# Designing a minibinder against ferrous iron transport protein A

The target is bacterial ferrous iron transport protein A, a small component of an iron uptake system. The sequence used may cover just one domain.

Target sequence: MPPLRLRATPGATMDTQPDSMGAEQARSEGRAIPLTQLPSGAQARVVRVVHDADGHWRKLSALGIVPGTMLQLVQRFPTYALRTGLAMVAIDKQLAALIEVEPL

The site on the target centres on a strand running from A87 to I91. Helical residues H56, K59, L60 and L63 lie to one side, and V74, Q75 and the F77–T79 loop to the other, with D92, Q94 and L95 at the strand's end.

Starting binder, 93 residues: SYIGYMLIFLIYQMLKMSGVDISDRKAVREVLKRNPGKFFVYFSGDEDDEEDARAFDSERIRRAGRELKRKLDRGEPIDEELIDMLIEALRQL

The predicted pose of the binder on its target:
């Protein structure tokens, strides 16, 4: 939802900054991080999608977000905009947190 | 209504990534032709948000988004009228 007031409630304006230190540590240690910690513009490989109780992982999989897939986090506001292959996908923060990636 | 806004937003992001000036109609057309049907929106709580989304969206963005979705669904070429609508909508982002 573009106004984010109900779902994403302006968390991006509160404290949900990208954690570039976490991305740098993950690369040097070979660890995955949640997509919400990837800086805008960064590329990463999907390592795992959390199998959440509501089953959102199934739709993310249908959109091609599966282990081994390369993606770029294009923008974090007003929504997480991803490029995966030739597709552009918009997801909210809750869904982005399910996607664990290895920064490139 | 909300999907149209997000589709326009995704086009905006793709144009930025391509270094395309929004006023360059030929370049905008070329990007859109290369990427038909490659824009997807998925949010965890879609059922809760329609009233607030309407308060935020402009009618111009909604109309352009609906027409874009209709053409993409039908595999129709993006014509000059839609390009004009998209350019105006993109400038409001």
């Amino acid at each position: 939802m573009p106004p984010l007031r109900l779902r994403a409630t302006p968390g991006a304006t509160m404290d949900t900054q990208p954690d570039s230190m976490g991305a740098e540590q993950a690369r040097s240690e070979g660890r995955a991080i949640p997509l919400t910690q990837l800086p805008s513009g960064a590329q990463a490989r999907v390592v795992r999608v959390v199998h959440d109780a509501d089953g959102h992982w199934r739709k993310l999989s249908a959109l091609g977000i599966v282990p081994g897939t390369m993606l770029q986090l294009v923008q974090r506001f007003p929504t997480y905009a991803l490029r995966t292959g030739l597709a552009m996908v918009a997801i909210d923060k809750q869904l982005a947190a399910l996607i664990e990636v290895e920064p490139l | 209504s909300y999907i149209g806004y997000m589709l326009i937003f995704l086009i905006y992001q793709m144009l930025k990534m391509s270094g395309v000036d929004i006023s360059d109609r030929k370049a905008v057309r070329e990007v859109l032709k290369r990427n038909p049907g490659k824009f997807f929106v998925y949010f965890s709580g879609d059922e809760d948000d329609e009233e607030d989304a309407r308060a935020f969206d402009s009618e111009r963005i909604r109309r352009a988004g609906r027409e874009l979705k209709r053409k993409l669904d039908r595999g129709e070429p993006i014509d000059e009228e839609l390009i004009d609508m998209l350019i105006e909508a993109l400038r409001q982002l």

The binder's first helix rests against the site, while its K38, F40 and Y42 form backbone hydrogen bonds with target M88 and A90. All structures and binding changes here are computed by modelling each variant, and none is measured. Each step mutates the reference, meaning the best binder so far, and is compared with it.

## The paired strand and the first helix

Step 1 makes four mutations: K to S at position 38, F to L at 40, Y to W at 42 and A to F at 53. Predicted affinity decreases sharply. Three of these positions pair with the target strand, and Y42 also hydrogen-bonds to target H56. The variant cannot be placed reliably on the target, so its contacts are unknown and no single mutation can be blamed.

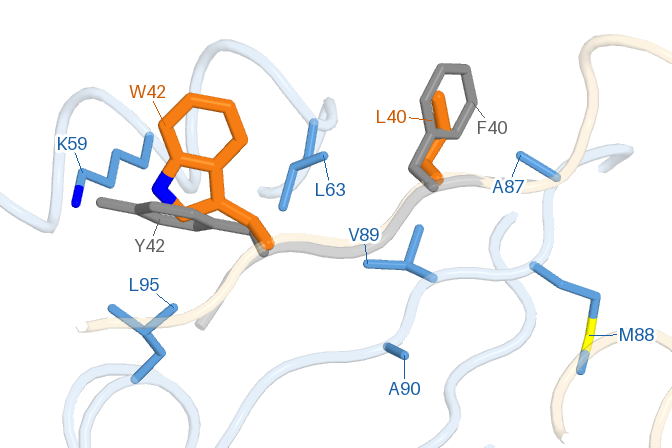
Y to W at 42 and F to L at 40 near target L63 and A87–A90, with old side chains gray, new ones orange and target residues blue. The close-ups each come from a single predicted structure, whose polar contacts are dashed; a bond that most other predictions lack is treated as absent in the text.

Step 2 changes Y to F at position 5, Q to N at 13 and R to K at 34. Predicted affinity increases, and this becomes the reference. The binder shifts, and F5 meets target P78, where the tyrosine had no stable contact. The shorter N13 keeps target V74 but gives up Q75, while position 34 stays off the interface. An aromatic ring against proline is a plausible gain, though this step cannot separate the three.

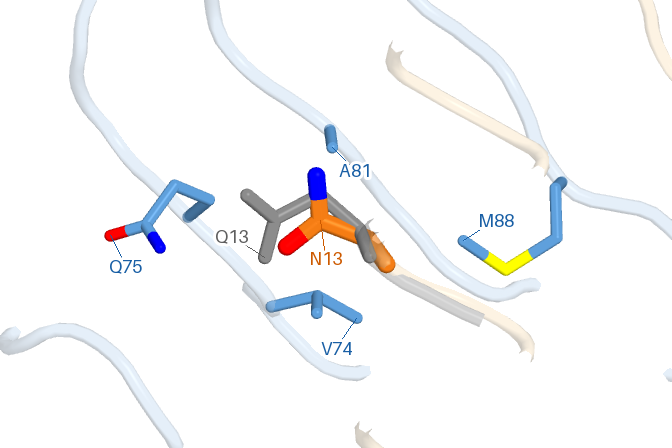
Q to N at 13, with target V74, Q75, A81 and M88.

## The strand and the loop beside target D92

In step 3, S to T at position 44 and D to N at 49 together decrease predicted affinity. T44 preserves the hydrogen bonds to target D92 and Q94. N49 removes a like-charge pairing with D92, but also the contact itself, and binder F5 slips off target P78. Those lost contacts may outweigh any electrostatic relief.

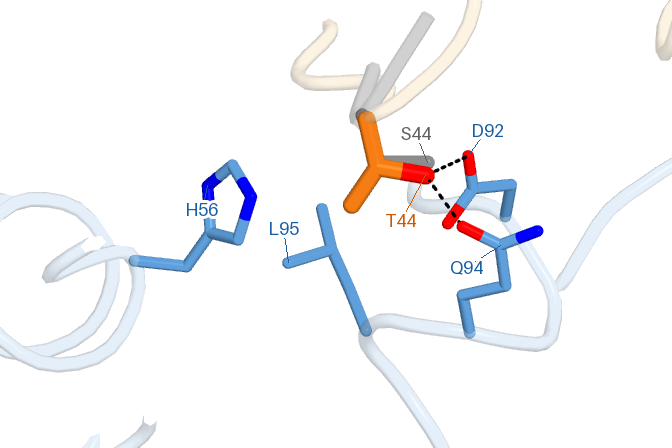
S to T at 44, with target H56, D92, Q94 and L95.

Step 4 is F to H at position 40 alone, and predicted affinity decreases. Histidine keeps the backbone pairing and still touches target L63 and V89, but no longer A87. A smaller, more polar ring may cover this hydrophobic patch less well in this background.

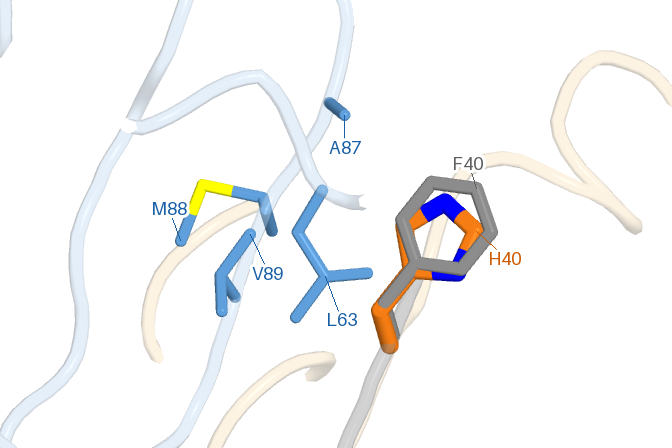
F to H at 40, with target L63 and A87–V89.

Step 5 combines F to M at position 40, S to R at 44 and F to V at 56. The decrease in predicted affinity is large. M40 also loses target A87. R44 trades serine's side-chain hydrogen bond to target D92 for one to target H56. In the binder's third helix, V56 no longer reaches target F77 and P78 as the aromatic ring did. Any of these could contribute.

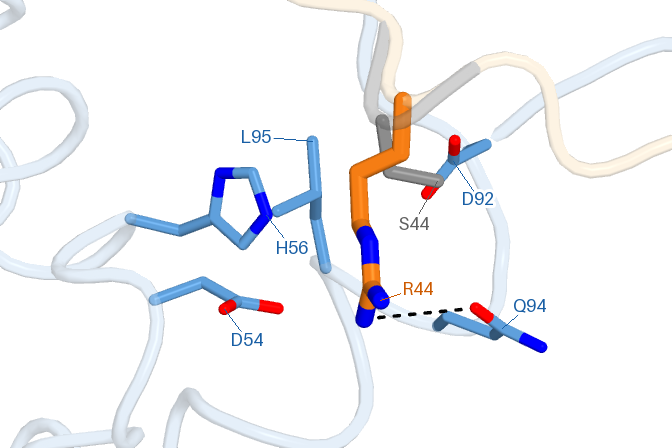
S to R at 44, with target D54, H56, D92, Q94 and L95.

Step 6 changes D to E at position 49. Predicted affinity increases greatly, giving a new reference. Aspartate touched only target D92, whereas glutamate also reaches P78, T79 and K93, hydrogen-bonding to T79 and the K93 backbone. The backbones of binder G45 and D46 gain hydrogen bonds to D92 too. The like-charge pairing remains, so the benefit probably comes from the extra methylene's reach and a better-seated loop.

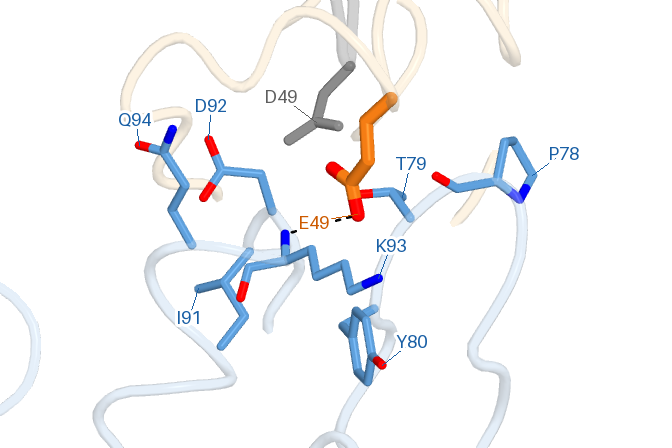
D to E at 49, with target P78–Y80 and I91–Q94.

With step 7 come F to Y at position 9, Y to E at 42, D to N at 46 and F to Y at 56, and predicted affinity decreases steeply. E42 loses target H56 and L95, and N46 loses its hydrogen bonds to target D92 and Q94. Y9 bonds to the backbone of target F77 and T79 but leaves Q75, while Y56 adds contact with F77. Those gains apparently cannot offset the losses, which include binder E49's bond to T79.

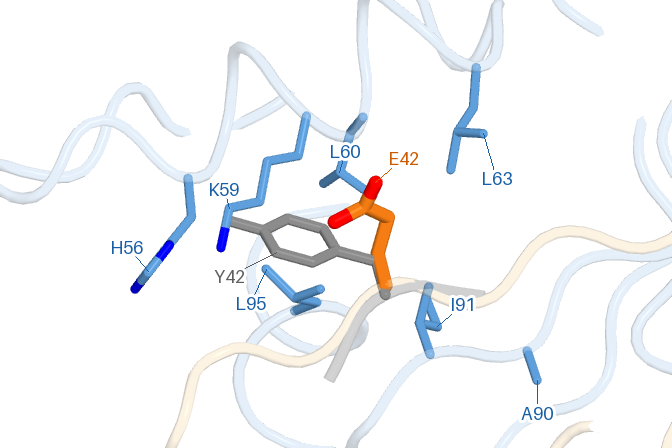
Y to E at 42, with target H56, K59, L60, L63, A90, I91 and L95.

## Around the target's F77–T79 loop and L63

Step 8 pairs F to P at position 43 with F to Y at 56. Predicted affinity decreases. Y56 again touches target F77 as well as P78, but P43 only grazes target D92, which phenylalanine lay against. Binder G45 and D46 lose their backbone bonds to D92, suggesting that proline's restricted backbone may disturb the loop.

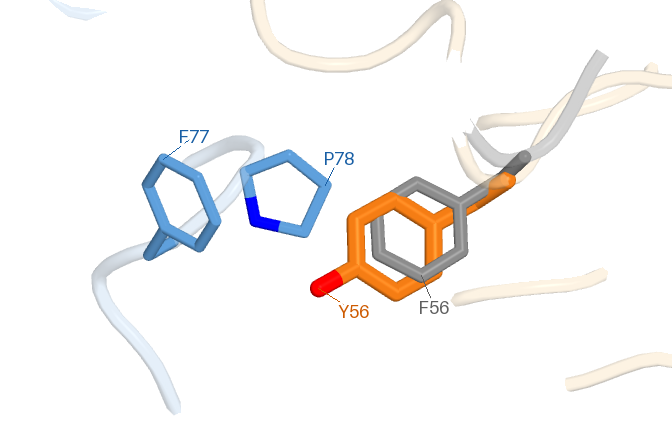
F to Y at 56, with target F77 and P78.

Step 9 tries F to H at position 40, D to S at 46, D to E at 52 and F to Y at 56. A large decrease in predicted affinity follows. H40 lets go of target A87, S46 loses the hydrogen bonds to target D92 and Q94, and E52 only brushes target F77. Y56 stays on target P78. Several small losses may be adding up.

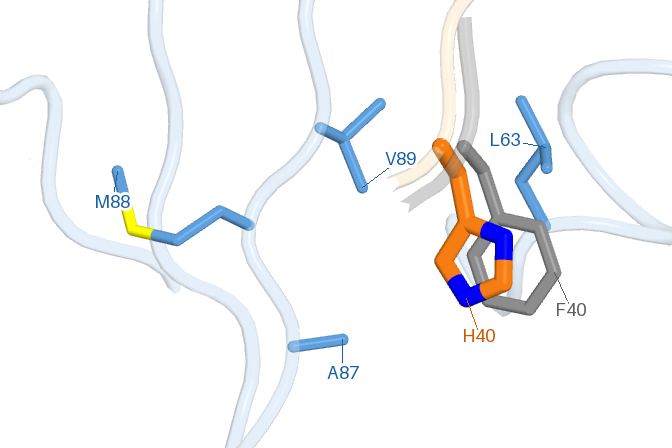
F to H at 40, with target L63 and A87–V89 and the old binder overlaid on the new pose.

In step 10, A to I at position 53 leaves predicted affinity essentially unchanged, so it is not kept. Alanine hardly reached target P78, while isoleucine rests on both P78 and T79. Binder D46 meanwhile loses its bond to the target Q94 backbone, and the two effects may cancel.

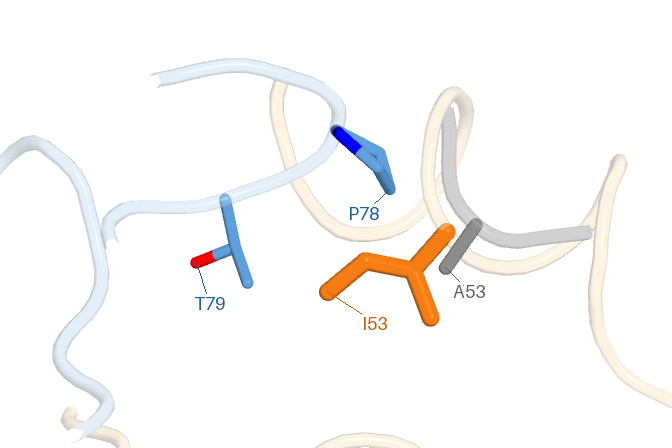
A to I at 53, with target P78 and T79 and the old binder overlaid on the new pose.

Step 11 changes F to W at position 40 and E to S at 49, and predicted affinity decreases markedly. Despite its size, tryptophan keeps target L63 but loses A87 and V89. Serine still bonds to the target K93 backbone but no longer reaches P78 or T79. That fits the value of length at 49, although tryptophan may share responsibility.

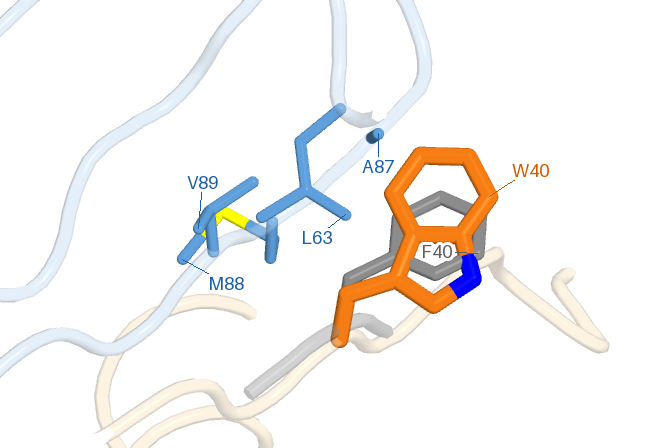
F to W at 40, with target L63 and A87–V89.

Step 12 brings P to A at position 36, F to H at 40, A to I at 53 and R to E at 63. Predicted affinity increases, and all four enter the reference. H40 loses target A87 as before, I53 covers target P78 and T79, and binder M6 gains T79. Binder positions 36 and 63 make no lasting contact. Neither H40 nor I53 helped alone in earlier references, so the contacts leave this gain unexplained. It may depend on the combination or on the binder's own fold.

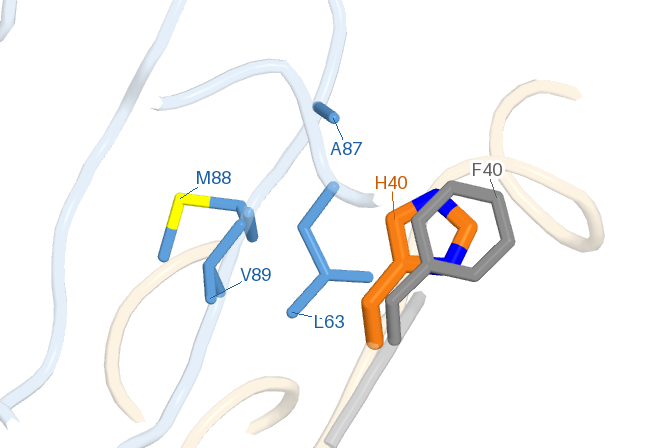
F to H at 40, with target L63 and A87–V89 and the old binder overlaid on the new pose.

## The binder's periphery and the edges of the site

Step 13 changes R to E at position 70 and I to V at 78. Predicted affinity increases, and this variant takes over as the reference. Neither binder position contacts the target before or after, so any effect is presumably indirect. Binder M6 moves from target T79 to D92, Y42 regains target L60, and binder E50 approaches the like-charged D92. These mixed shifts offer no clear cause.

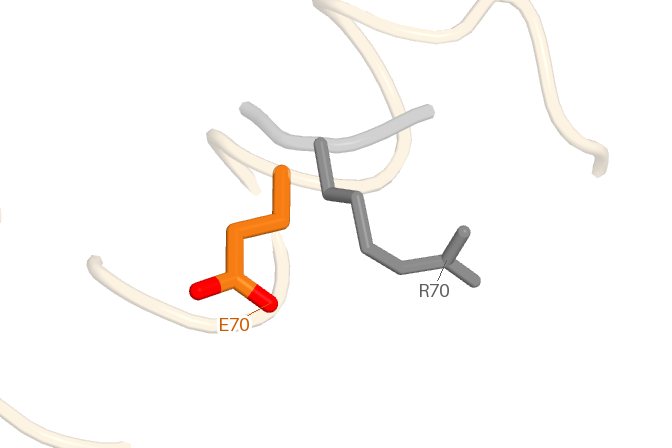
R to E at 70, with no target residue close enough to draw.

Step 14, F to Y at position 5, produces a large decrease in predicted affinity. Both rings lie against target P78, and binder M6 shifts back from target D92 to T79. The contacts say little about why the cost is so high, but the added hydroxyl may be poorly accommodated. This isolated reversal supports a role for F5 in step 2.

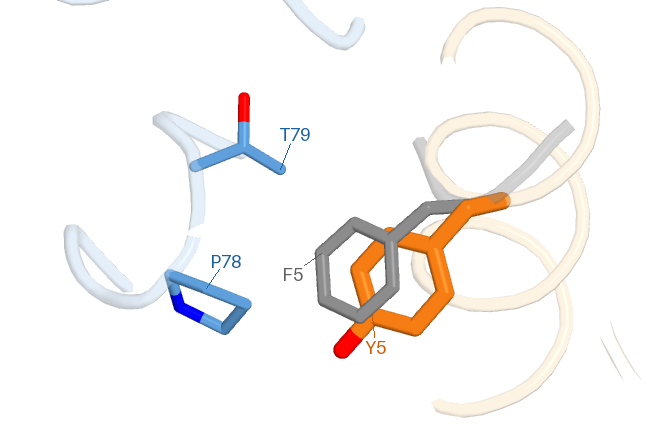
F to Y at 5, with target P78 and T79.

Step 15 makes D to N at position 46 and E to D at 80. Predicted affinity holds about level, and the reference stays. Binder D46 by now only skims target Q94, so N46 has little to lose by making no contact. Binder position 80 is off the interface with either acid.

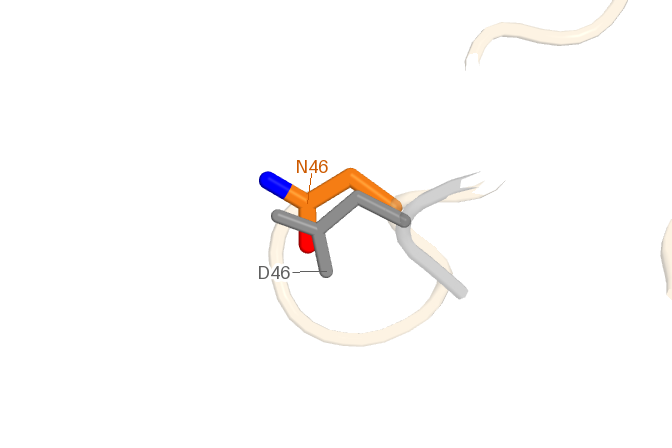
D to N at 46, with the old binder overlaid on the new pose and no target residue close enough to draw.

In step 16, H to Y at position 40 and F to N at 43 decrease predicted affinity. Y40 recovers target A87, but N43 makes only glancing contact with target D92 and L95. Binder M6 loses D92, and Y42 loses target L60. As in step 8, removing the ring at 43 may be the cost, though neither step isolates it.

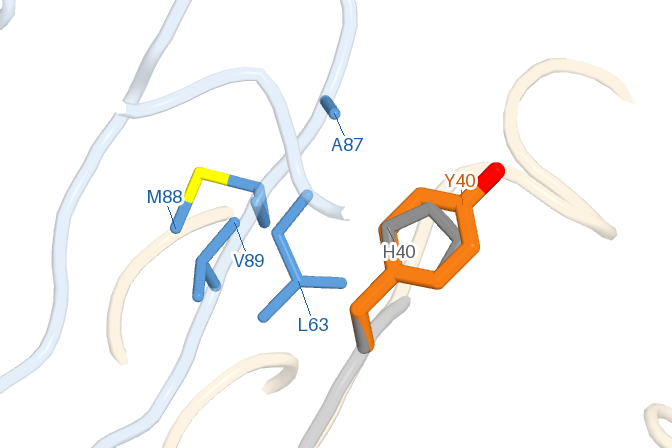
H to Y at 40, with target L63 and A87–V89.

## What this target wants from a binder

The best design is the step 13 variant, which carries the mutations from steps 2, 6, 12 and 13. Its predicted affinity is far above the start's, and its interface is modelled with confidence.

Final binder: SYIGFMLIFLIYNMLKMSGVDISDRKAVREVLKKNAGKFHVYFSGDEDEEEDIRAFDSERIREAGRELKEKLDRGEPVDEELIDMLIEALRQL

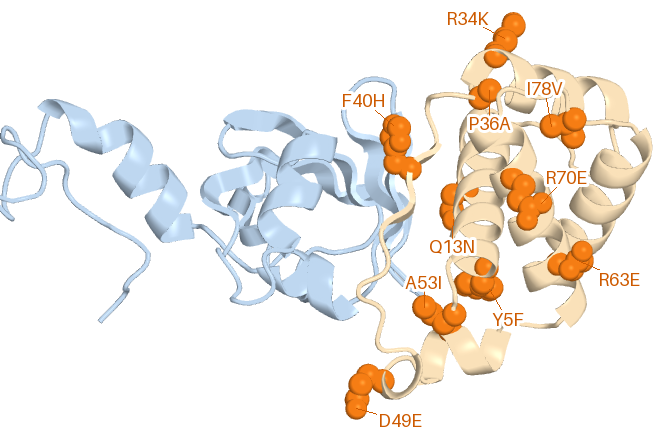
The final complex, target pale blue and binder pale orange, with side chains that differ from the start as orange spheres.

The predictions favor a binder strand whose positions 38, 40 and 42 pair with target M88 and A90. Position 40 suits a moderate ring over target L63 and V89: phenylalanine beats histidine in a direct comparison, though the best design carries histidine. Y42 combines packing on the target helix with a hydrogen bond to its H56.

Binder M6, F9, L10, M14 and M17 form a hydrophobic face across the target's strands. Around target F77–T79, the predictions favor phenylalanine at binder position 5 and retain F56, while I53 is tolerated.

Beside target D92, they favor keeping binder F43, a small hydrogen-bonding S44, and glutamate over aspartate at 49. That glutamate gives a large modelled gain when introduced, although it has no steady contact in the final model.

The clearest thing to avoid is tyrosine at 5. Variants that shorten 49, replace Y42, F43 or S44, or remove the ring at 56 also have lower predicted affinity, but those mutations come in groups, so their individual costs remain uncertain.